User: Which surface of the sulfur carrier protein ThiS does this 92-residue minibinder cover?

Target: MIQVTVNNTLQNTKIDSLLEDLIKGLDIDTHGCAIAVDDQIVPRTEWSTFVVKNDMSINIFQAIAGG

Starting binder: SESEELSVEEFLKRFETVRIIFEDENGKELEIEVSLKKKKARPLIEEFAEVLPSLRLLSDGTVRVTGVDFSDEEQRIAFRILKKQFIEIVEQ

Backbone model:
């Protein structure tokens, strides 16, 4: 198991987990989201190949619902 | 008026070099010029346009990141990362 931070909350995940798998496990609606790892945006086309590492800091930004 | 807002798709098709204007929480503006041929430039625009309502793409080739709500933590962090990454692109 490795440990990461998602929006300042500690999460445990398997070694060699993909970013896509981590996000699915968190039950987060990813429609219209942007994700940054260690202050670097990870384009959504790369989520399925991006390997999560121990101690990474992950920020998930969600679209604001229109008024 | 002078410039109209474009969709991400229209903007990225039309321009190869863009001006980006960042207005911080104190009203201080930073202007940089960025080539969209740099690998990370287009993904930054594509991803952050989804989540940062203050990011506007204009028909004169300007990206304006002004009027960010810095009291909103998510917008504040998005602004910081976007600005940092574009500066890194220019400094390469």
């Amino acid at each position: 198991m490795i440990q990461v931070t998602v929006n300042n909350t500690l999460q445990n995940t398997k070694i060699d987990s993909l970013l896509e798998d981590l996000i699915k496990g968190l039950d987060i609606d990813t429609h219209g989201c942007a994700i940054a790892v260690d202050d670097q945006i990870v384009p959504r086309t790369e989520w399925s190949t991006f390997v999560v590492k121990n101690d990474m800091s992950i920020n998930i930004f969600q679209a604001i619902a229109g008024g | 008026s002078e410039s109209e807002e474009l969709s991400v798709e229209e903007f990225l098709k039309r321009f190869e070099t863009v001006r980006i204007i960042f207005e911080d929480e104190n009203g201080k503006e930073l202007e940089i010029e960025v080539s969209l041929k740099k690998k990370k430039a287009r993904p930054l625009i594509e991803e952050f346009a989804e989540v940062l309502p203050s990011l506007r793409l204009l028909s004169d080739g300007t990206v304006r990141v002004t009027g960010v709500d810095f009291s909103d933590e998510e917008q504040r962090i998005a602004f910081r990362i976007l600005k940092k990454q574009f500066i890194e692109i220019v400094e390469q």

Expert: It covers a hydrophobic patch around target Ile41 and Phe61, bordered by Asp39, Gln40 and Arg44. The binder lays its second and third helices across it. All structures and outcomes here are computed, so they are plausible predictions that no measurement has verified. Each variant is compared with the template, the best design so far.

User: Does the Glu47→Trp, Glu74→Val, Ala78→Leu variant hold the target more tightly?

Expert: Seemingly not; its predicted grip loosens greatly. In the template, binder Glu47 forms a salt bridge with target Arg44, while binder Glu74 and Ala78 rest against target Phe61. The variant cannot be placed reliably. Lost polar bonds or added bulk could be responsible, but no single mutation can be blamed.

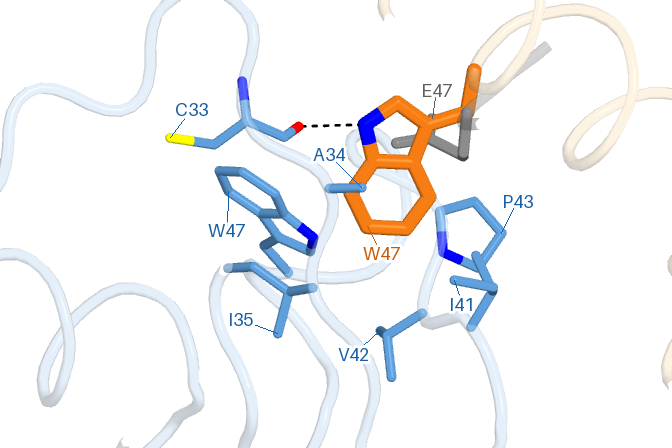
Glu47→Trp near target Ile41, Val42 and Pro43, with the old side chain gray, the new one orange and target residues blue. Here and below, any dashes link polar atoms that lie close in one sampled model; only those that persist from model to model count as bonds in the text.

User: Assess whether Val51→Leu, Arg80→Asn and Gln85→Tyr damage binding.

Expert: They do; predicted binding suffers severely. Binder Val51 normally nestles among target Cys33, Ala34, Phe61 and Gln62, while binder Arg80 pairs with target Asp39 and binder Gln85 hydrogen-bonds to target Gln40. No dependable arrangement emerges to show which change matters.

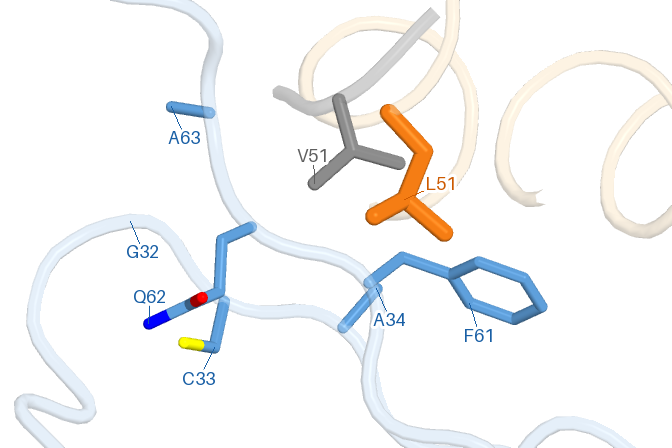
Val51→Leu, overlaid on the template's pose, among target Cys33, Ala34, Phe61 and Gln62.

User: Do Arg80→Lys, Ile81→Thr and Glu88→Leu push affinity up or down?

Expert: Far down, by prediction. In the template, these third-helix residues meet target Asp39, Phe61 and Gln40. Threonine may cover the phenylalanine less well than isoleucine, and leucine's side chain cannot hydrogen-bond, but the variant's placement is too uncertain to confirm either explanation.

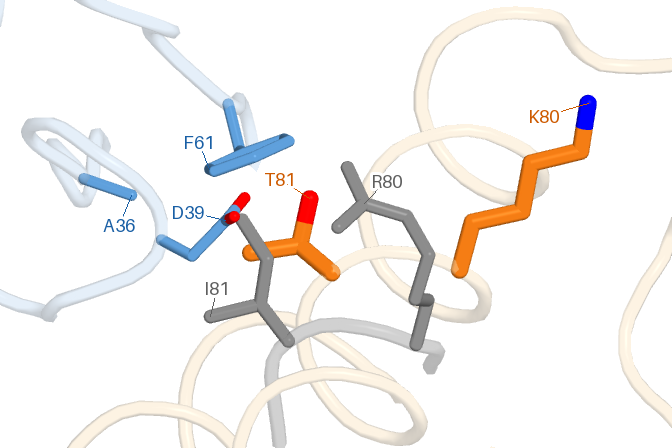
Ile81→Thr and Arg80→Lys beside target Ala36, Asp39 and Phe61.

User: Does Pro43→Gln in the binder leave binding intact?

Expert: Yes, modelled binding is essentially untouched. Both side chains lean from the second helix onto the target's own Pro43, suggesting that this contact does not require a ring. The template keeps proline.

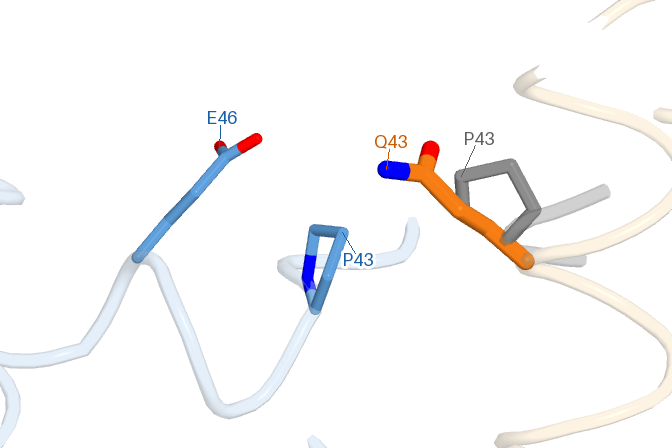
Binder Pro43→Gln opposite target Pro43 and Glu46.

User: Does the Glu74→Gln variant hold on more tightly?

Expert: Seemingly yes; its predicted grip improves. Binder Glu74, in the third helix, lies against target Phe61 and hydrogen-bonds to the backbone of Gln62. Glutamine only grazes those residues and target Ile60, so the contacts do not explain the gain, though removing a charge beside a hydrophobic patch might help. Gln74 enters the template.

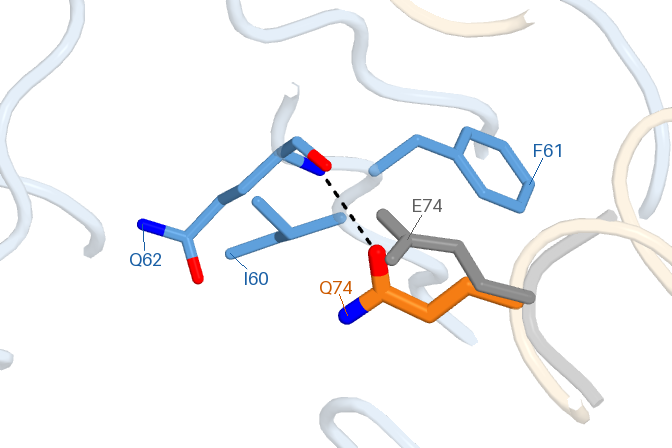
Glu74→Gln beside target Ile60, Phe61 and Gln62.

User: Assess whether Ile81→Phe damages binding.

Expert: It does; computed binding suffers badly. The ring keeps isoleucine's contacts with target Asp39 and Phe61 and reaches Ala36. However, binder Ala78 leaves target Phe61, binder Arg80 loses its salt bridge, and binder Gln85 loses its hydrogen bond to target Gln40. The extra bulk probably displaces the third helix.

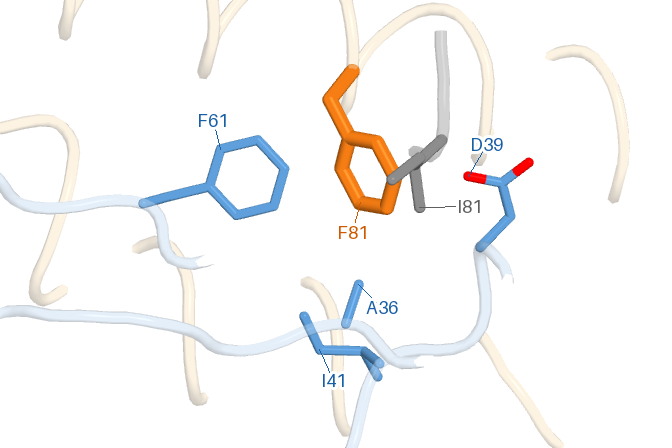
Ile81→Phe among target Ala36, Asp39, Ile41 and Phe61.

User: In your opinion, does Pro43→Asp push affinity up or down?

Expert: Up, according to the prediction. Aspartate touches target Pro43 as proline does, but also sits near the like charge of target Glu46, which would ordinarily be unfavorable. The contacts leave this gain unexplained. Asp43 joins Gln74 in the template.

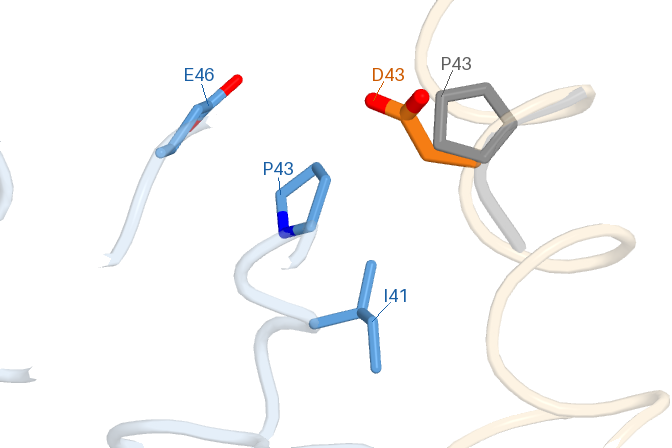
Binder Pro43→Asp near target Ile41, Pro43 and Glu46.

User: Does Glu91→Gln leave binding intact?

Expert: Yes, essentially no change is expected. Neither residue, at the end of the third helix, makes lasting contact with the target, which probably makes the charge unimportant. The template retains Glu91.

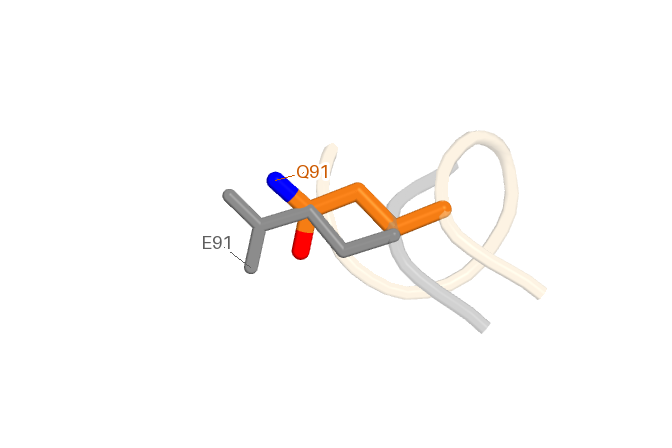
Glu91→Gln, with no target residue close enough to draw.

User: Does the Lys84→Arg variant grip the target more tightly?

Expert: Seemingly not; its modelled grip stays similar. Either side chain reaches from the third helix to form a salt bridge with target Asp39, so the two positive groups appear interchangeable. Lys84 stays.

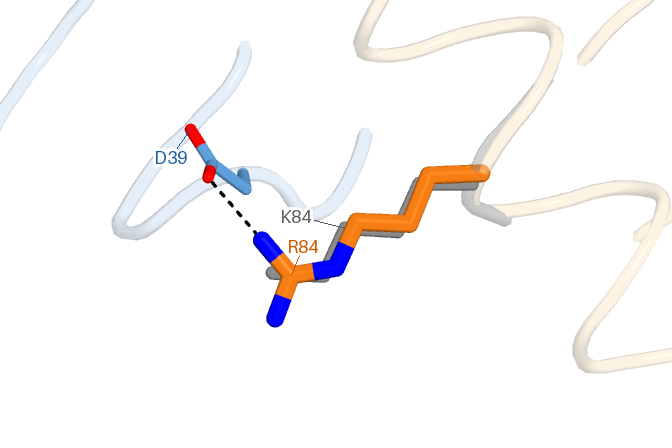
Lys84→Arg beside target Asp39.

User: Assess whether Phe48→Tyr, Arg80→His and Glu88→Ala damage binding.

Expert: They do; predicted binding falls sharply. Binder Phe48, in the second helix, normally spans target Ile41 and Phe61, where a hydroxyl may be costly to bury. The other mutations replace partners of target Asp39 and Gln40. Without a trustworthy complex, these remain possible causes only.

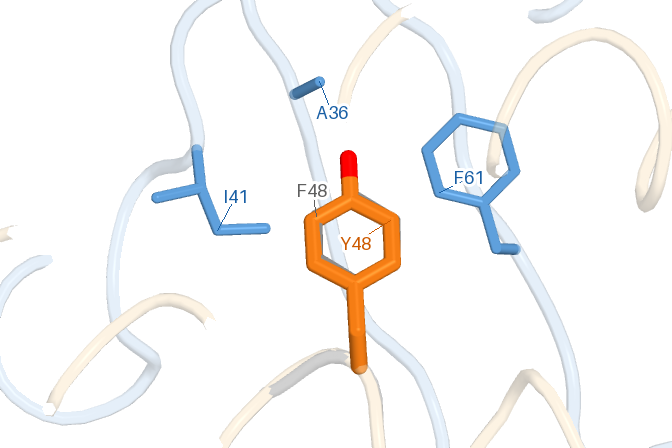
Phe48→Tyr near target Ala36, Ile41 and Phe61.

User: Which way does Glu50→Asn push affinity?

Expert: Neither direction, it seems from the prediction. Binder Glu50, in the second helix, touches target Gly32 and pairs with Arg44. Asparagine keeps only the glycine contact, so this salt bridge looks dispensable. The mutation is not carried forward.

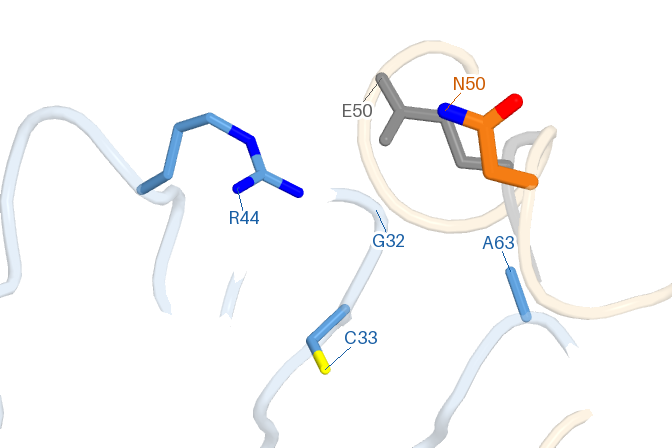
Glu50→Asn near target Gly32, Cys33 and Arg44.

User: Do Leu44→Val, Arg80→Leu and Ile81→Leu leave binding intact?

Expert: No, they impair predicted binding. Binder Val44 still meets target Ile41, and binder Leu81 adds that residue to its position's contacts, but Leu80 gives up the salt bridge to target Asp39. That loss may outweigh new contacts elsewhere, such as binder Phe48 against target Ala34, although the mutations are not tested separately.

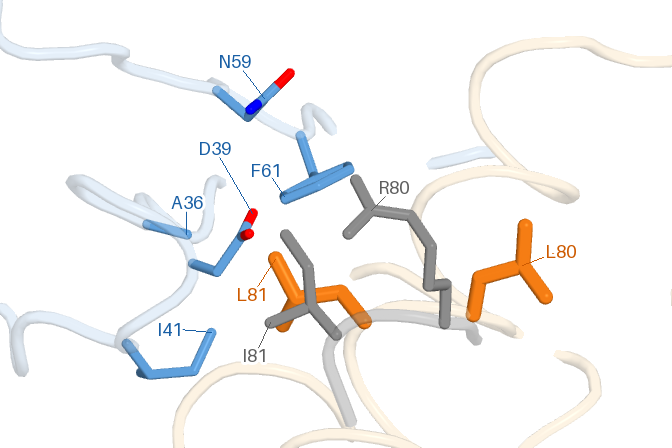
Ile81→Leu and Arg80→Leu near target Ala36, Asp39, Ile41 and Phe61.

User: Does the Glu47→Gln variant hold the target more tightly?

Expert: Seemingly not; its computed grip loosens. From the second helix, glutamate lies across target Ile41 and Pro43 and engages both the backbone and the charged side chain of Arg44. Glutamine retains only the Ile41 contact. Since the two are similar in size, the negative charge probably anchors this side chain.

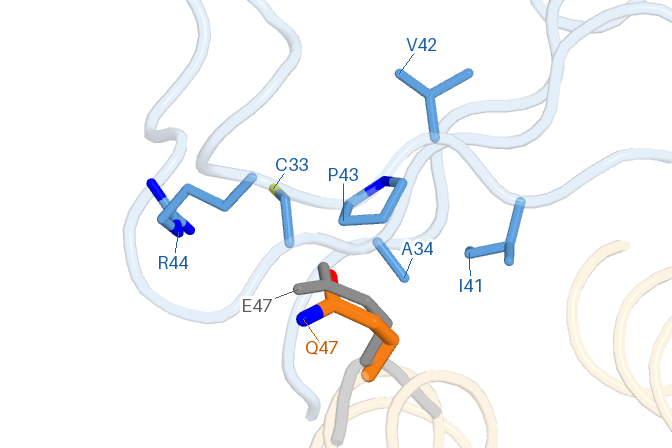
Glu47→Gln beside target Ile41, Pro43 and Arg44.

User: Assess whether Glu47→Trp, Glu50→Thr and Arg80→Lys damage binding.

Expert: They do; modelled binding suffers heavily. Both salt bridges to target Arg44 vanish, and binder Lys80 fails to hold target Asp39. Binder Asp43, Leu44 and Phe48 also lose packing. New contacts, including a backbone hydrogen bond between binder Thr50 and target Ile64, apparently cannot compensate.

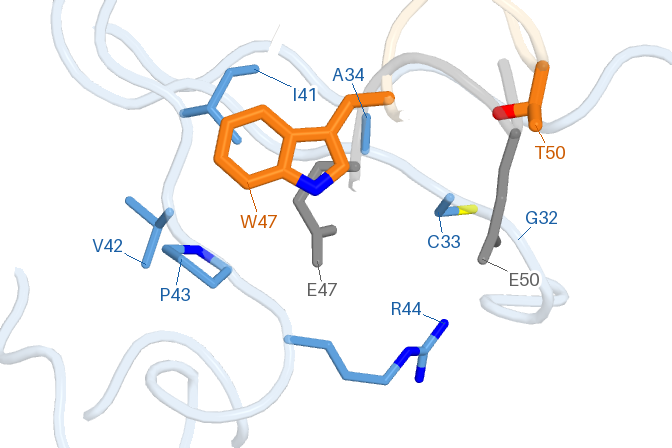
Glu47→Trp and Glu50→Thr near target Gly32, Ile41, Pro43 and Arg44.

User: What is your view on whether Asp43→Glu, Glu47→Asp and Ala78→Ile raise or lower affinity?

Expert: They lower predicted affinity greatly. The template's residues meet target Pro43, Arg44 and Phe61, whereas the variant finds no convincing fit. Charges are preserved, so geometry is the likelier problem: binder Asp47 may be too short to reach the arginine, or Ile78 too bulky beside the phenylalanine.

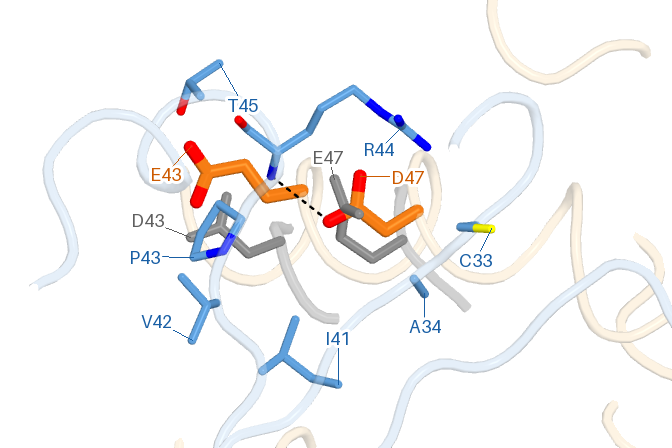
Glu47→Asp and Asp43→Glu near target Ile41, Pro43 and Arg44.

User: Does Gln75→Arg leave binding intact?

Expert: Yes, computed binding is about the same. Both side chains extend from the third helix to target Ile64, presumably touching it through their carbon stems regardless of charge. The template keeps Gln75.

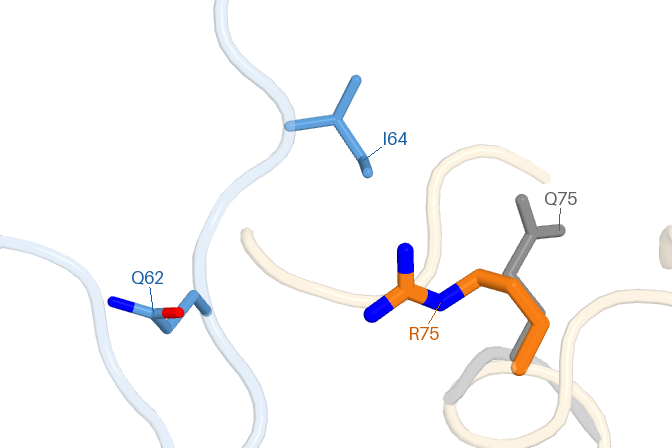
Gln75→Arg beside target Gln62 and Ile64.

User: Does the Glu73→Lys variant hold on more tightly?

Expert: Seemingly not; its expected grip stays similar. This third-helix position only brushes target Asn8 with either side chain, which may be why reversing the charge matters little. Glu73 is retained.

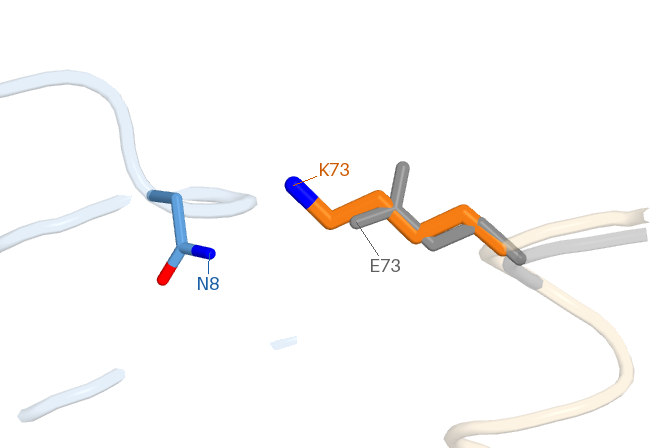
Glu73→Lys near target Asn8.

User: Assess whether Gln85→Leu damages binding.

Expert: It does; predicted binding drops steeply. Binder Gln85, in the third helix, rests on target Gln40 and hydrogen-bonds both to it and to the backbone of Ile41. Leucine preserves the packing but neither bond, suggesting that the amide's hydrogen bonding is what counts.

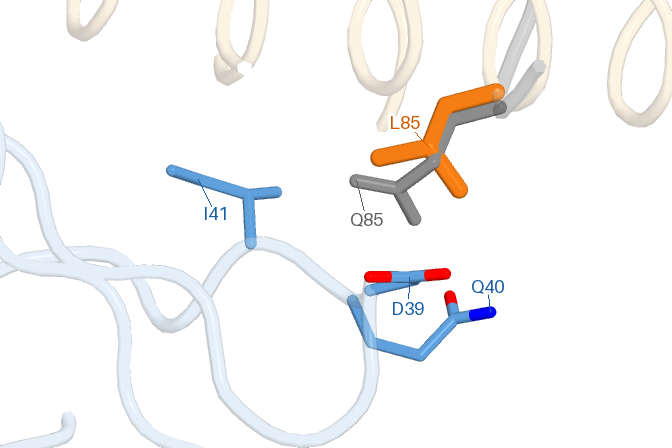
Gln85→Leu beside target Asp39, Gln40 and Ile41.

User: Do Leu44→Tyr, Glu73→Asp and Ile77→Thr push affinity up or down?

Expert: Up, by prediction. Binder Tyr44 and Thr77 keep their predecessors' contacts with target Ile41 and Phe61, respectively, while binder Asp73 loses the faint touch on target Asn8. Elsewhere, binder Phe48 gains target Ala34, binder Ile81 gains target Ile41, and the backbones of binder Glu50 and target Ile64 form a hydrogen bond. The helices may settle more snugly, but no single mutation earns the credit. All three enter the template.

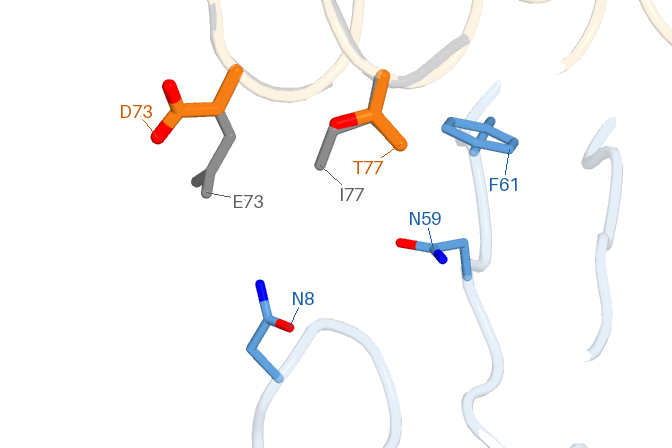
Ile77→Thr and Glu73→Asp near target Asn8, Asn59 and Phe61.

User: Which design is best overall?

Expert: The one carrying Pro43→Asp, Leu44→Tyr, Glu73→Asp, Glu74→Gln and Ile77→Thr. Its predicted binding is far better than the starting design's, and its interface is modelled with confidence. In this complex, binder Gln74 rests on target Phe61 and hydrogen-bonds to the backbone of Gln62, as the original glutamate does.

Final binder: SESEELSVEEFLKRFETVRIIFEDENGKELEIEVSLKKKKARDYIEEFAEVLPSLRLLSDGTVRVTGVDFSDDQQRTAFRILKKQFIEIVEQ

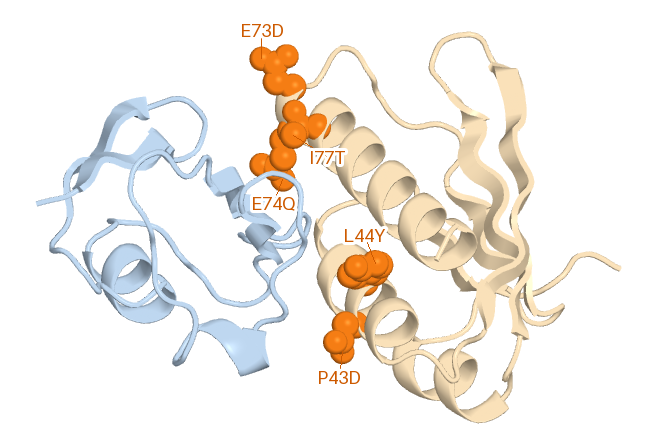
The whole final complex, with the target pale blue, the binder pale orange and side chains that differ from the start as orange spheres.

User: What does this target want from a binder?

Expert: The predictions favor closely fitted hydrophobic cover over target Ala34, Ile41 and Phe61, supplied by binder Phe48, Val51, Ala78 and Ile81, with Tyr44 and Thr77 alongside. Phenylalanine at binder position 81 is disfavored. Larger residues at 48, 51 and 78 are also suspect, though they appear only in combinations.

Around that core, the predictions favor glutamate at binder position 47 for target Arg44 and glutamine at 85 for target Gln40. Target Asp39 is met by lysine or arginine at binder position 84 and by Arg80, whose importance is likely but never isolated. Binder Asp43 and Gln74 are preferred for less evident reasons, while positions 50, 73, 75 and 91 tolerate the single mutations tried. The clearest things to avoid, for predicted binding, are crowding position 81, neutralizing Glu47 and removing the hydrogen-bonding amide of Gln85.